# Fitting a nanobody to a ketosteroid isomerase-like protein

A phenylalanine marked this site on the target, a ketosteroid isomerase-like protein from Actinomycetes. It sat on a glutamate-bearing helix, beside strands rich in hydrophobic residues.

Target sequence: MKDARTAAEVFASHGEALGAEDLDALTANFADDAVIITPAGVKRGKEGARENFVQLFTDLPQAQWDMKTTELAGDIVFLEWEATSSKNNATHGVDTFVIRDGLIQAQTVRYALTPNA

Starting nanobody (VHH): QVQLVESGGGMVQPGGSLRLSCAASGFTFGGYLMSWVRRAPGKGPEWVSTIVVAFNLIDYADSVKGRFTISRDNAKNTLYLQMNSLKPEDTALYYCAKIDVYGGKRKIYWGQGTQVTVSS

Modelled complex:
Amino acid sequence: MKDARTAAEVFASHGEALGAEDLDALTANFADDAVIITPAGVKRGKEGARENFVQLFTDLPQAQWDMKTTELAGDIVFLEWEATSSKNNATHGVDTFVIRDGLIQAQTVRYALTPNA
Amino acid sequence: QVQLVESGGGMVQPGGSLRLSCAASGFTFGGYLMSWVRRAPGKGPEWVSTIVVAFNLIDYADSVKGRFTISRDNAKNTLYLQMNSLKPEDTALYYCAKIDVYGGKRKIYWGQGTQVTVSS
Repeated sequence: MKDARTAAEVFASHGEALGAEDLDALTANFADDAVIITPAGVKRGKEGARENFVQLFTDLPQAQWDMKTTELAGDIVFLEWEATSSKNNATHGVDTFVIRDGLIQAQTVRYALTPNA
Repeated sequence: QVQLVESGGGMVQPGGSLRLSCAASGFTFGGYLMSWVRRAPGKGPEWVSTIVVAFNLIDYADSVKGRFTISRDNAKNTLYLQMNSLKPEDTALYYCAKIDVYGGKRKIYWGQGTQVTVSS
């Protein structure tokens, strides 16, 4: 059996890498031609993912993540979240992931930052 | 150390119900998956259900959707599989598994299994 990881397996790996702030593990989960959409625009592939996570960890260093709503439907994961950190807090975090062939093919993400006073 | 101990198997007539338990120890916060996998006589392993514990993301094999329900009790660190409307083809040794997928590598910790027999 050829071992494409399931959507659940990829997302579990994503969550672990996110908590560890492991940029290499995070980007390894993205397809080379992945599409990543934020309010700032579109980025692509492992390099685009890396850029977004570098920015995320700059804004939310060593964040404590609070995963609110999660849903898996076929190859689509919906995630609603909040986060706290020493620099900023994030609210209204929302992601959608499309996961096929053992990799993240697409991600949308947005959240609102508030400086931690 | 991860340790997994299944229980709750037994013999039941078609249409009956059983609830399997998997007592887990060594569980830590992270991206661990918990799954139920079954092995029918003379057959290879068949995936039944998965939960991504950190996110409570749940999926089922088509053959069991609507009949089986995976759940967990965080206070007891225990995974459950509620099996309803059981059929003879559900007869199998049921395993609880913990799957580490860190860095794209899989490491699987297995329990010993609990036997479910559905027979008239």

Numbering runs sequentially along each chain, not by an antibody scheme. All structures and binding outcomes were computed, not measured.

Initially, binder F55 and L57 in CDR2 met that phenylalanine, target F11. Binder L33, V52, V101 and Y102 lay along the helix, while R106 in CDR3 formed salt bridges with target D3 and E9. Each mutant was built from the incumbent, the best design so far, and every change was in the binder.

## 1. L57->V

The model indicated impaired binding for L57->V. Leucine had rested against target F11, T70, E71, L72 and V77, whereas the mutant could not be placed reliably. Valine was probably too short to span helix and strands.

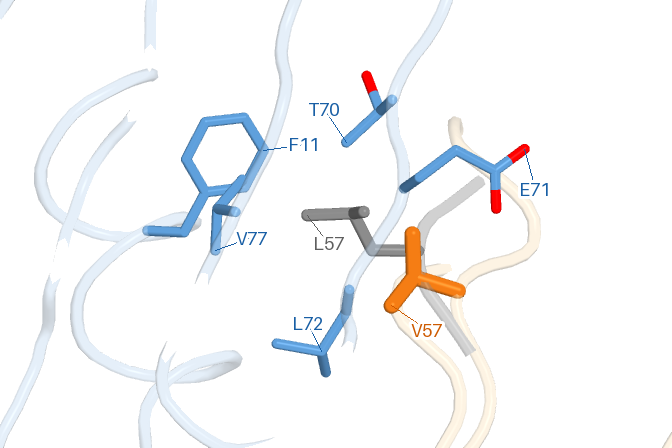
L57->V beside target F11, T70, E71, L72 and V77, with the old side chain gray, the new orange and target residues blue. Dashes in these pictures mark polar contacts in a single prediction; the text goes by what most predictions agree on, which may be fewer bonds.

## 2. K105->S

As a result of K105->S, predicted affinity increased, and the mutant became the incumbent. Neither residue at this CDR3 position touched the target consistently, and binder Y102 lost its hydrogen bond to target D22. The contacts did not explain the gain.

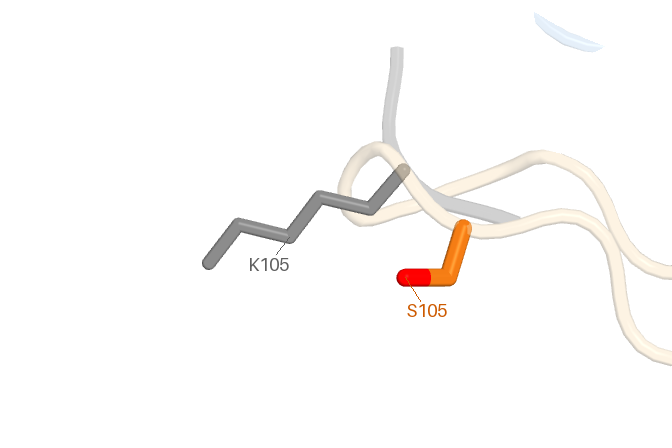
K105->S, with no target residue near enough to draw.

## 3. F55->D

The binder with F55->D was a far weaker predicted hit than the incumbent. The ring had contacted target F11, G15, M67 and L79, with a backbone hydrogen bond to T70. Aspartate gave no dependable pose, plausibly because burying charge among nonpolar groups is costly.

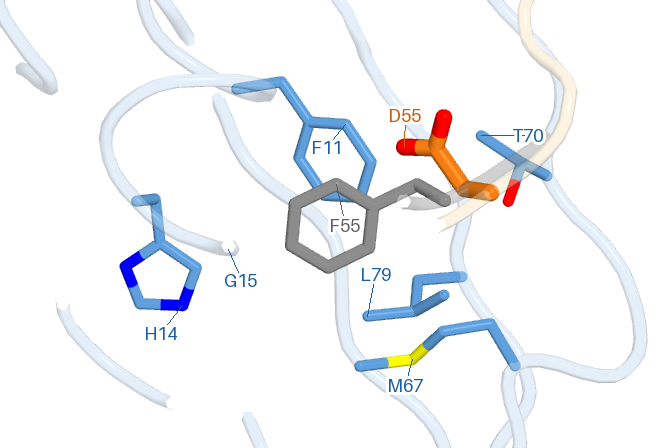
F55->D beside target F11, G15, M67, T70 and L79.

## 4. R106->N

Modelling of R106->N gave greatly impaired binding. Arginine had formed a salt bridge with target E9; with short, neutral asparagine, the binder's placement became uncertain. The charge pair may have anchored CDR3.

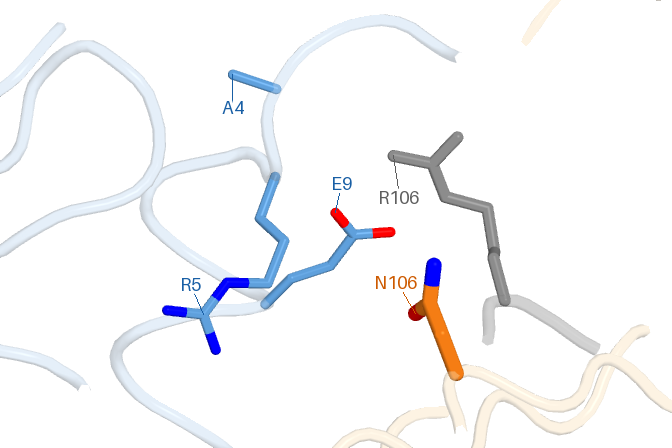
R106->N near target A4, R5 and E9.

## 5. F55->T

With F55->T, computed affinity fell steeply, and no convincing complex emerged. Threonine is uncharged, which suggested that losing the large ring against target F11, M67 and L79 was harmful in itself.

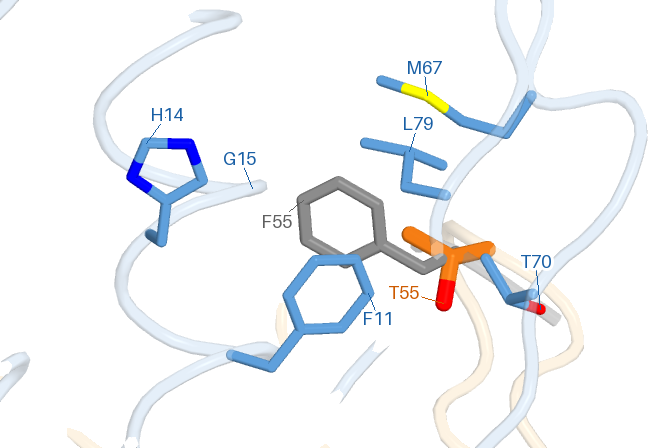
F55->T beside target F11, M67, T70 and L79.

## 6. R106->P

The R106->P mutant was predicted to bind far more weakly than the incumbent and had no trustworthy pose. Proline cannot pair with target E9 and also restricts the backbone; either could have unsettled CDR3.

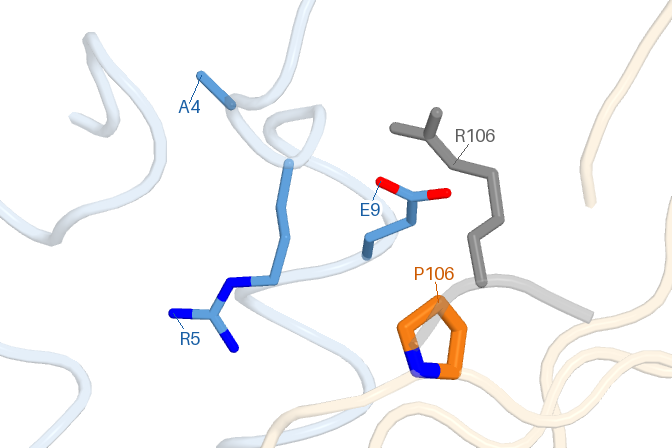
R106->P near target A4, R5 and E9.

## 7. I99->V/G104->D/R106->K

For I99->V/G104->D/R106->K, the model reported improved binding, and all three CDR3 changes were carried forward. Lysine kept the salt bridge to target E9 and also packed against it. Binder position 99 lost a glancing contact with E9, position 104 still had no steady partner, and binder G103 gained a backbone hydrogen bond to target R5. This mutant could not assign credit to any one change.

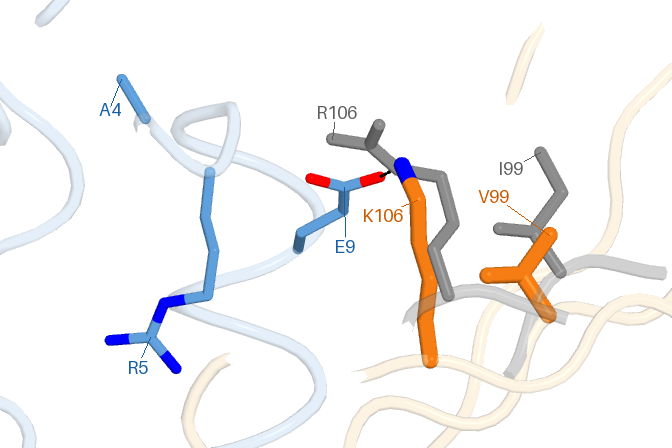
R106->K and I99->V near target A4, R5 and E9.

## 8. K106->Q

Following K106->Q, expected affinity dropped sharply. Glutamine only grazed target E9, and binder V101 stopped packing there too. A fairly long polar side chain apparently could not replace the salt bridge.

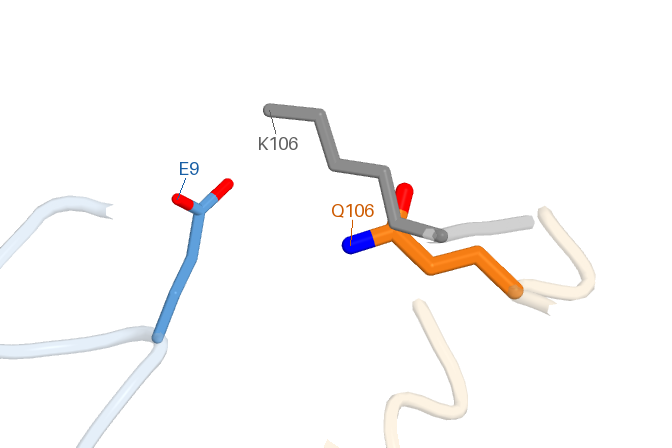
K106->Q beside target E9.

## 9. A54->R

The A54->R binder was a weaker modelled hit than the incumbent. This CDR2 alanine had brushed target M67, while arginine formed a salt bridge with target E16. Binder F55 and Y102 gained contacts, but N56 lost its backbone hydrogen bond to target T70. Disturbing CDR2 along the strand may have outweighed the additions.

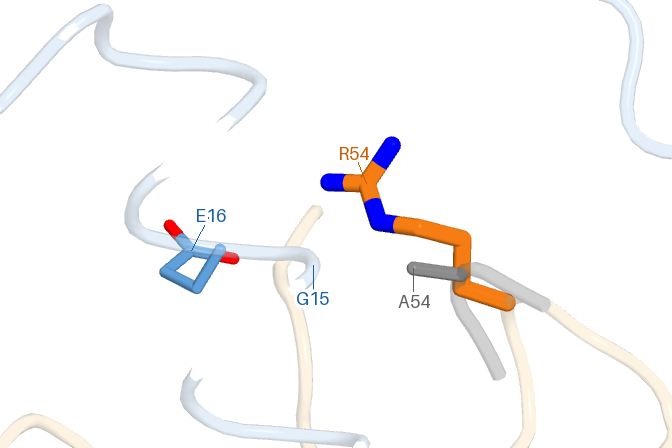
A54->R near target G15 and E16.

## 10. G31->A/L57->F/D59->G

The prediction for G31->A/L57->F/D59->G was severely impaired binding, with no reliable placement. Binder G31 in CDR1 had skimmed target E16, L57 had bridged helix and strands, and D59 had leaned on target L72. The three effects could not be separated here.

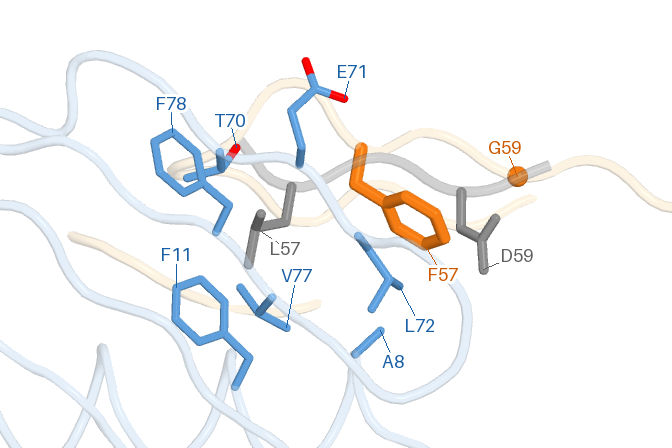
L57->F and D59->G near target F11, T70, E71, L72 and V77.

## 11. I108->E

As a result of I108->E, computed affinity rose, giving a new incumbent. Neither side chain at this CDR3 position made lasting target contact, although binder V101 gained packing against target A12. An indirect effect on the loop was possible, but unproven.

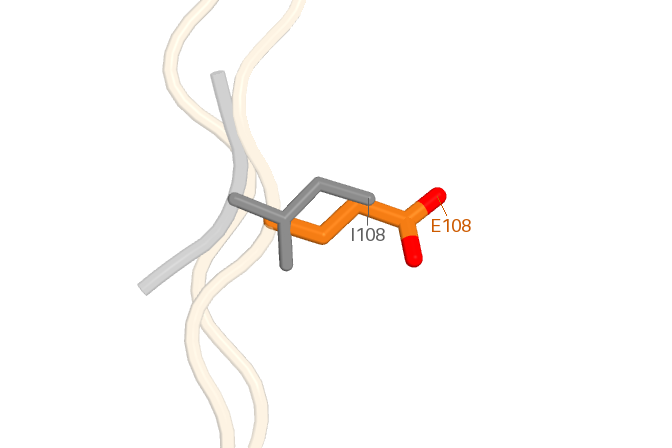
I108->E, with no target residue within drawing range.

## 12. L57->F

Carrying L57->F alone, the binder was a much weaker predicted hit than the incumbent. Leucine's fit against target F11, L72 and V77 gave way to an uncertain pose. Since smaller valine had also lost, this spot seemed to select for shape as well as hydrophobicity.

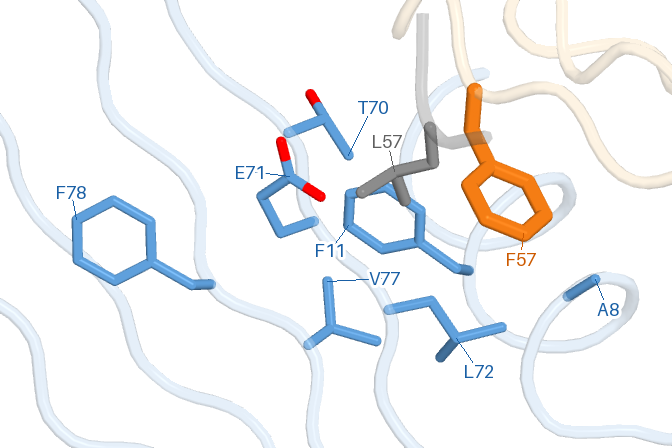
L57->F near target F11, T70, E71, L72 and V77.

## 13. K106->N

The model returned greatly impaired binding for K106->N. Asparagine lost both the packing and the salt bridge with target E9. Binder Y102 gained contacts with target E16, A17 and D22, which apparently did not compensate.

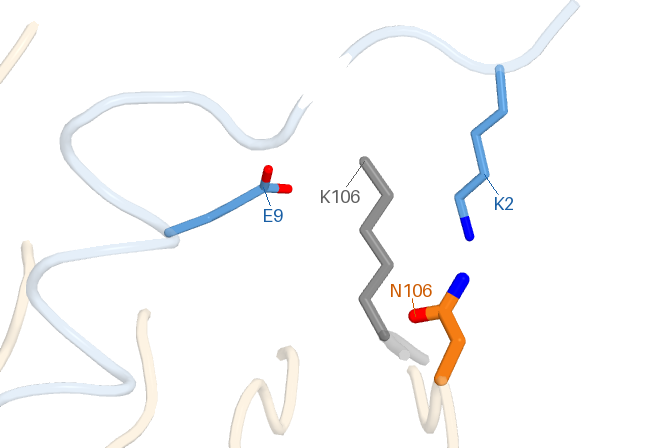
K106->N near target K2 and E9.

## 14. F55->K

After F55->K, predicted affinity plunged. Phenylalanine had nestled among target F11, H14, G15, M67 and L79; the lysine mutant could not be positioned with confidence. Despite its long hydrocarbon stem, lysine probably offered the wrong shape and an unwelcome charge.

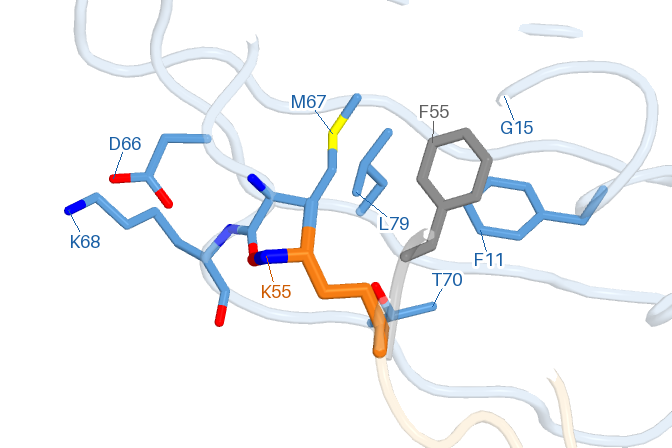
F55->K beside target F11, G15, M67 and L79.

## 15. L33->Y

The L33->Y mutant was computed to be far weaker than the incumbent. Tyrosine at this CDR1 position contacted target A8 and E9, as leucine had, but binder K106 lost its packing on E9. The larger ring may have crowded that pairing.

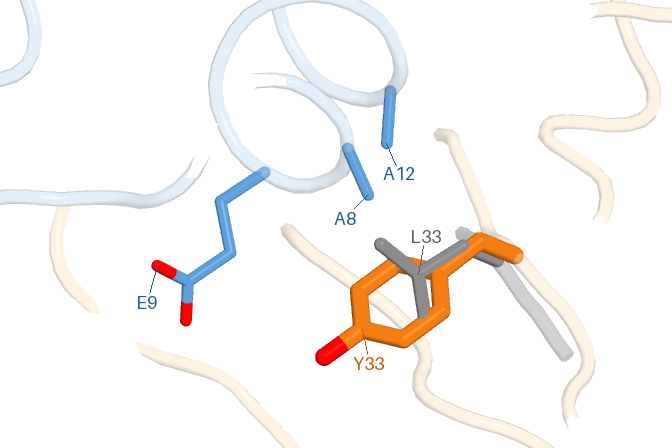
L33->Y beside target A8, E9 and A12.

## 16. K106->R

Modelled binding was strongly impaired by K106->R. Arginine retained the salt bridge with target E9 but not the packing, while binder G31 and Y102 gained contacts with target E16. This reversal isolated an advantage for lysine in the current background, suggesting that fit mattered alongside charge.

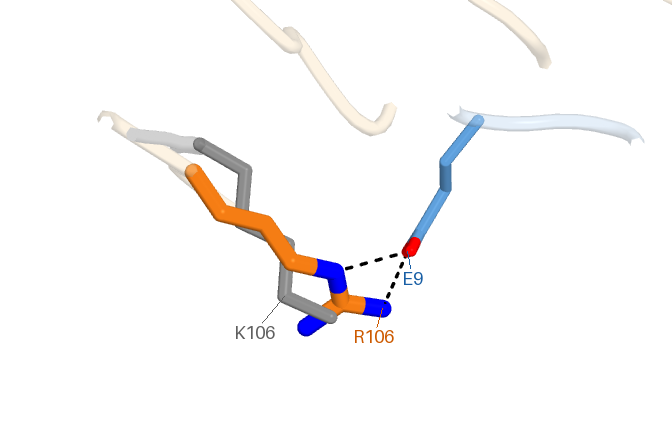
K106->R beside target E9.

## 17. F55->V

With F55->V, expected affinity decreased greatly. Valine kept target F11 and the backbone hydrogen bond to T70, but lost packing on H14, G15, M67 and L79. The binder shifted, making some new contacts while its V52 left target A8 and its L57 left target E71 and V77. A small hydrophobe seemed unable to hold CDR2 in place.

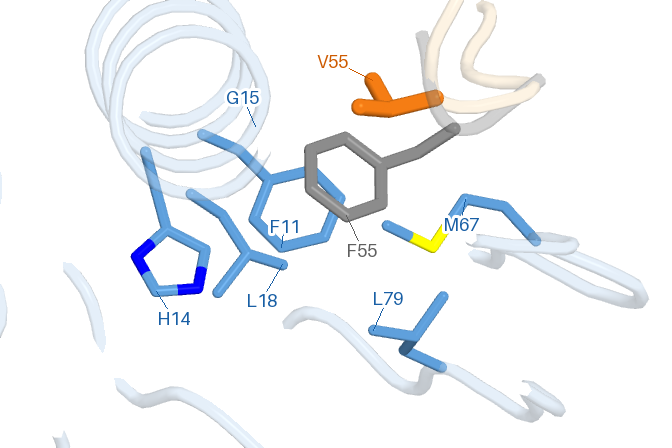
F55->V near target F11, H14, G15, M67 and L79.

## 18. G30->H

The G30->H binder was a far weaker predicted hit than the incumbent. Both residues made only marginal contact with target E16, so the contacts offered no explanation. CDR1 may have needed glycine's backbone freedom.

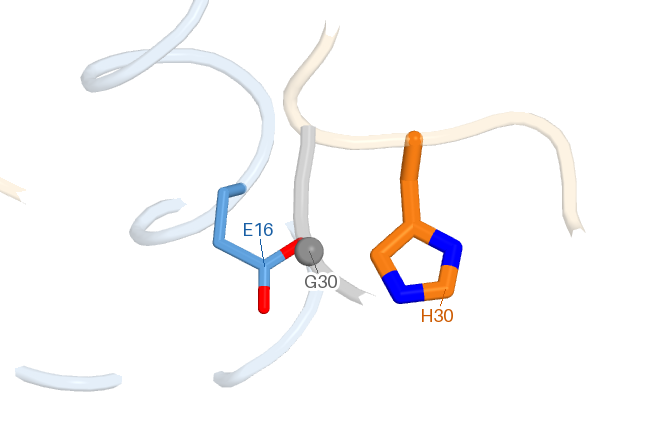
G30->H near target E16, with the old binder laid onto the new pose.

## What this target wants

The best design was mutant 11, carrying I99->V/G104->D/K105->S/R106->K/I108->E. Its predicted binding was far better than the starting nanobody's, with moderate confidence in the interface.

Final sequence: QVQLVESGGGMVQPGGSLRLSCAASGFTFGGYLMSWVRRAPGKGPEWVSTIVVAFNLIDYADSVKGRFTISRDNAKNTLYLQMNSLKPEDTALYYCAKVDVYGDSKKEYWGQGTQVTVSS

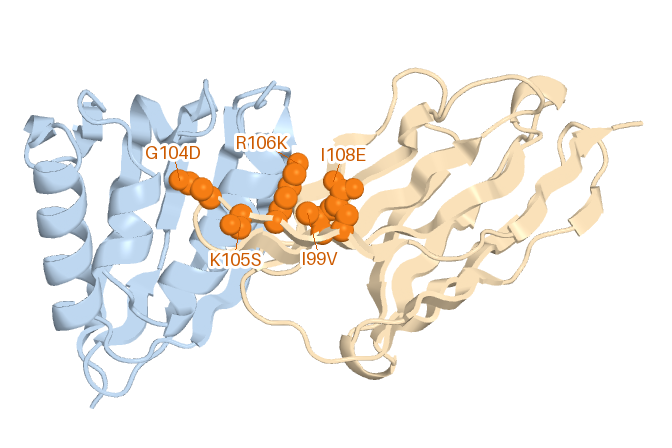
The final complex, with the target pale blue, the binder pale orange and side chains that differ from the start as orange spheres.

The predictions favored a hydrophobic CDR2: phenylalanine at binder position 55 against target F11, H14, G15, M67 and L79, and leucine at 57 between target F11 and the strands. Backbone hydrogen bonds from binder F55 and N56 to target T70 accompanied this packing. At target E9, they favored lysine at binder position 106, supplying both charge and packing, with leucine rather than tyrosine at 33.

They disfavored small or charged residues at binder position 55, valine or phenylalanine at 57, neutral residues or a return to arginine at 106, arginine at 54 and histidine at 30. Added contacts with target E16 or D22 did not signal improvement. Every retained change lay in CDR3, mostly without steady target contact, so the predictions favored preserving the CDR2 anchors and the charge pair while varying the loop around that pair.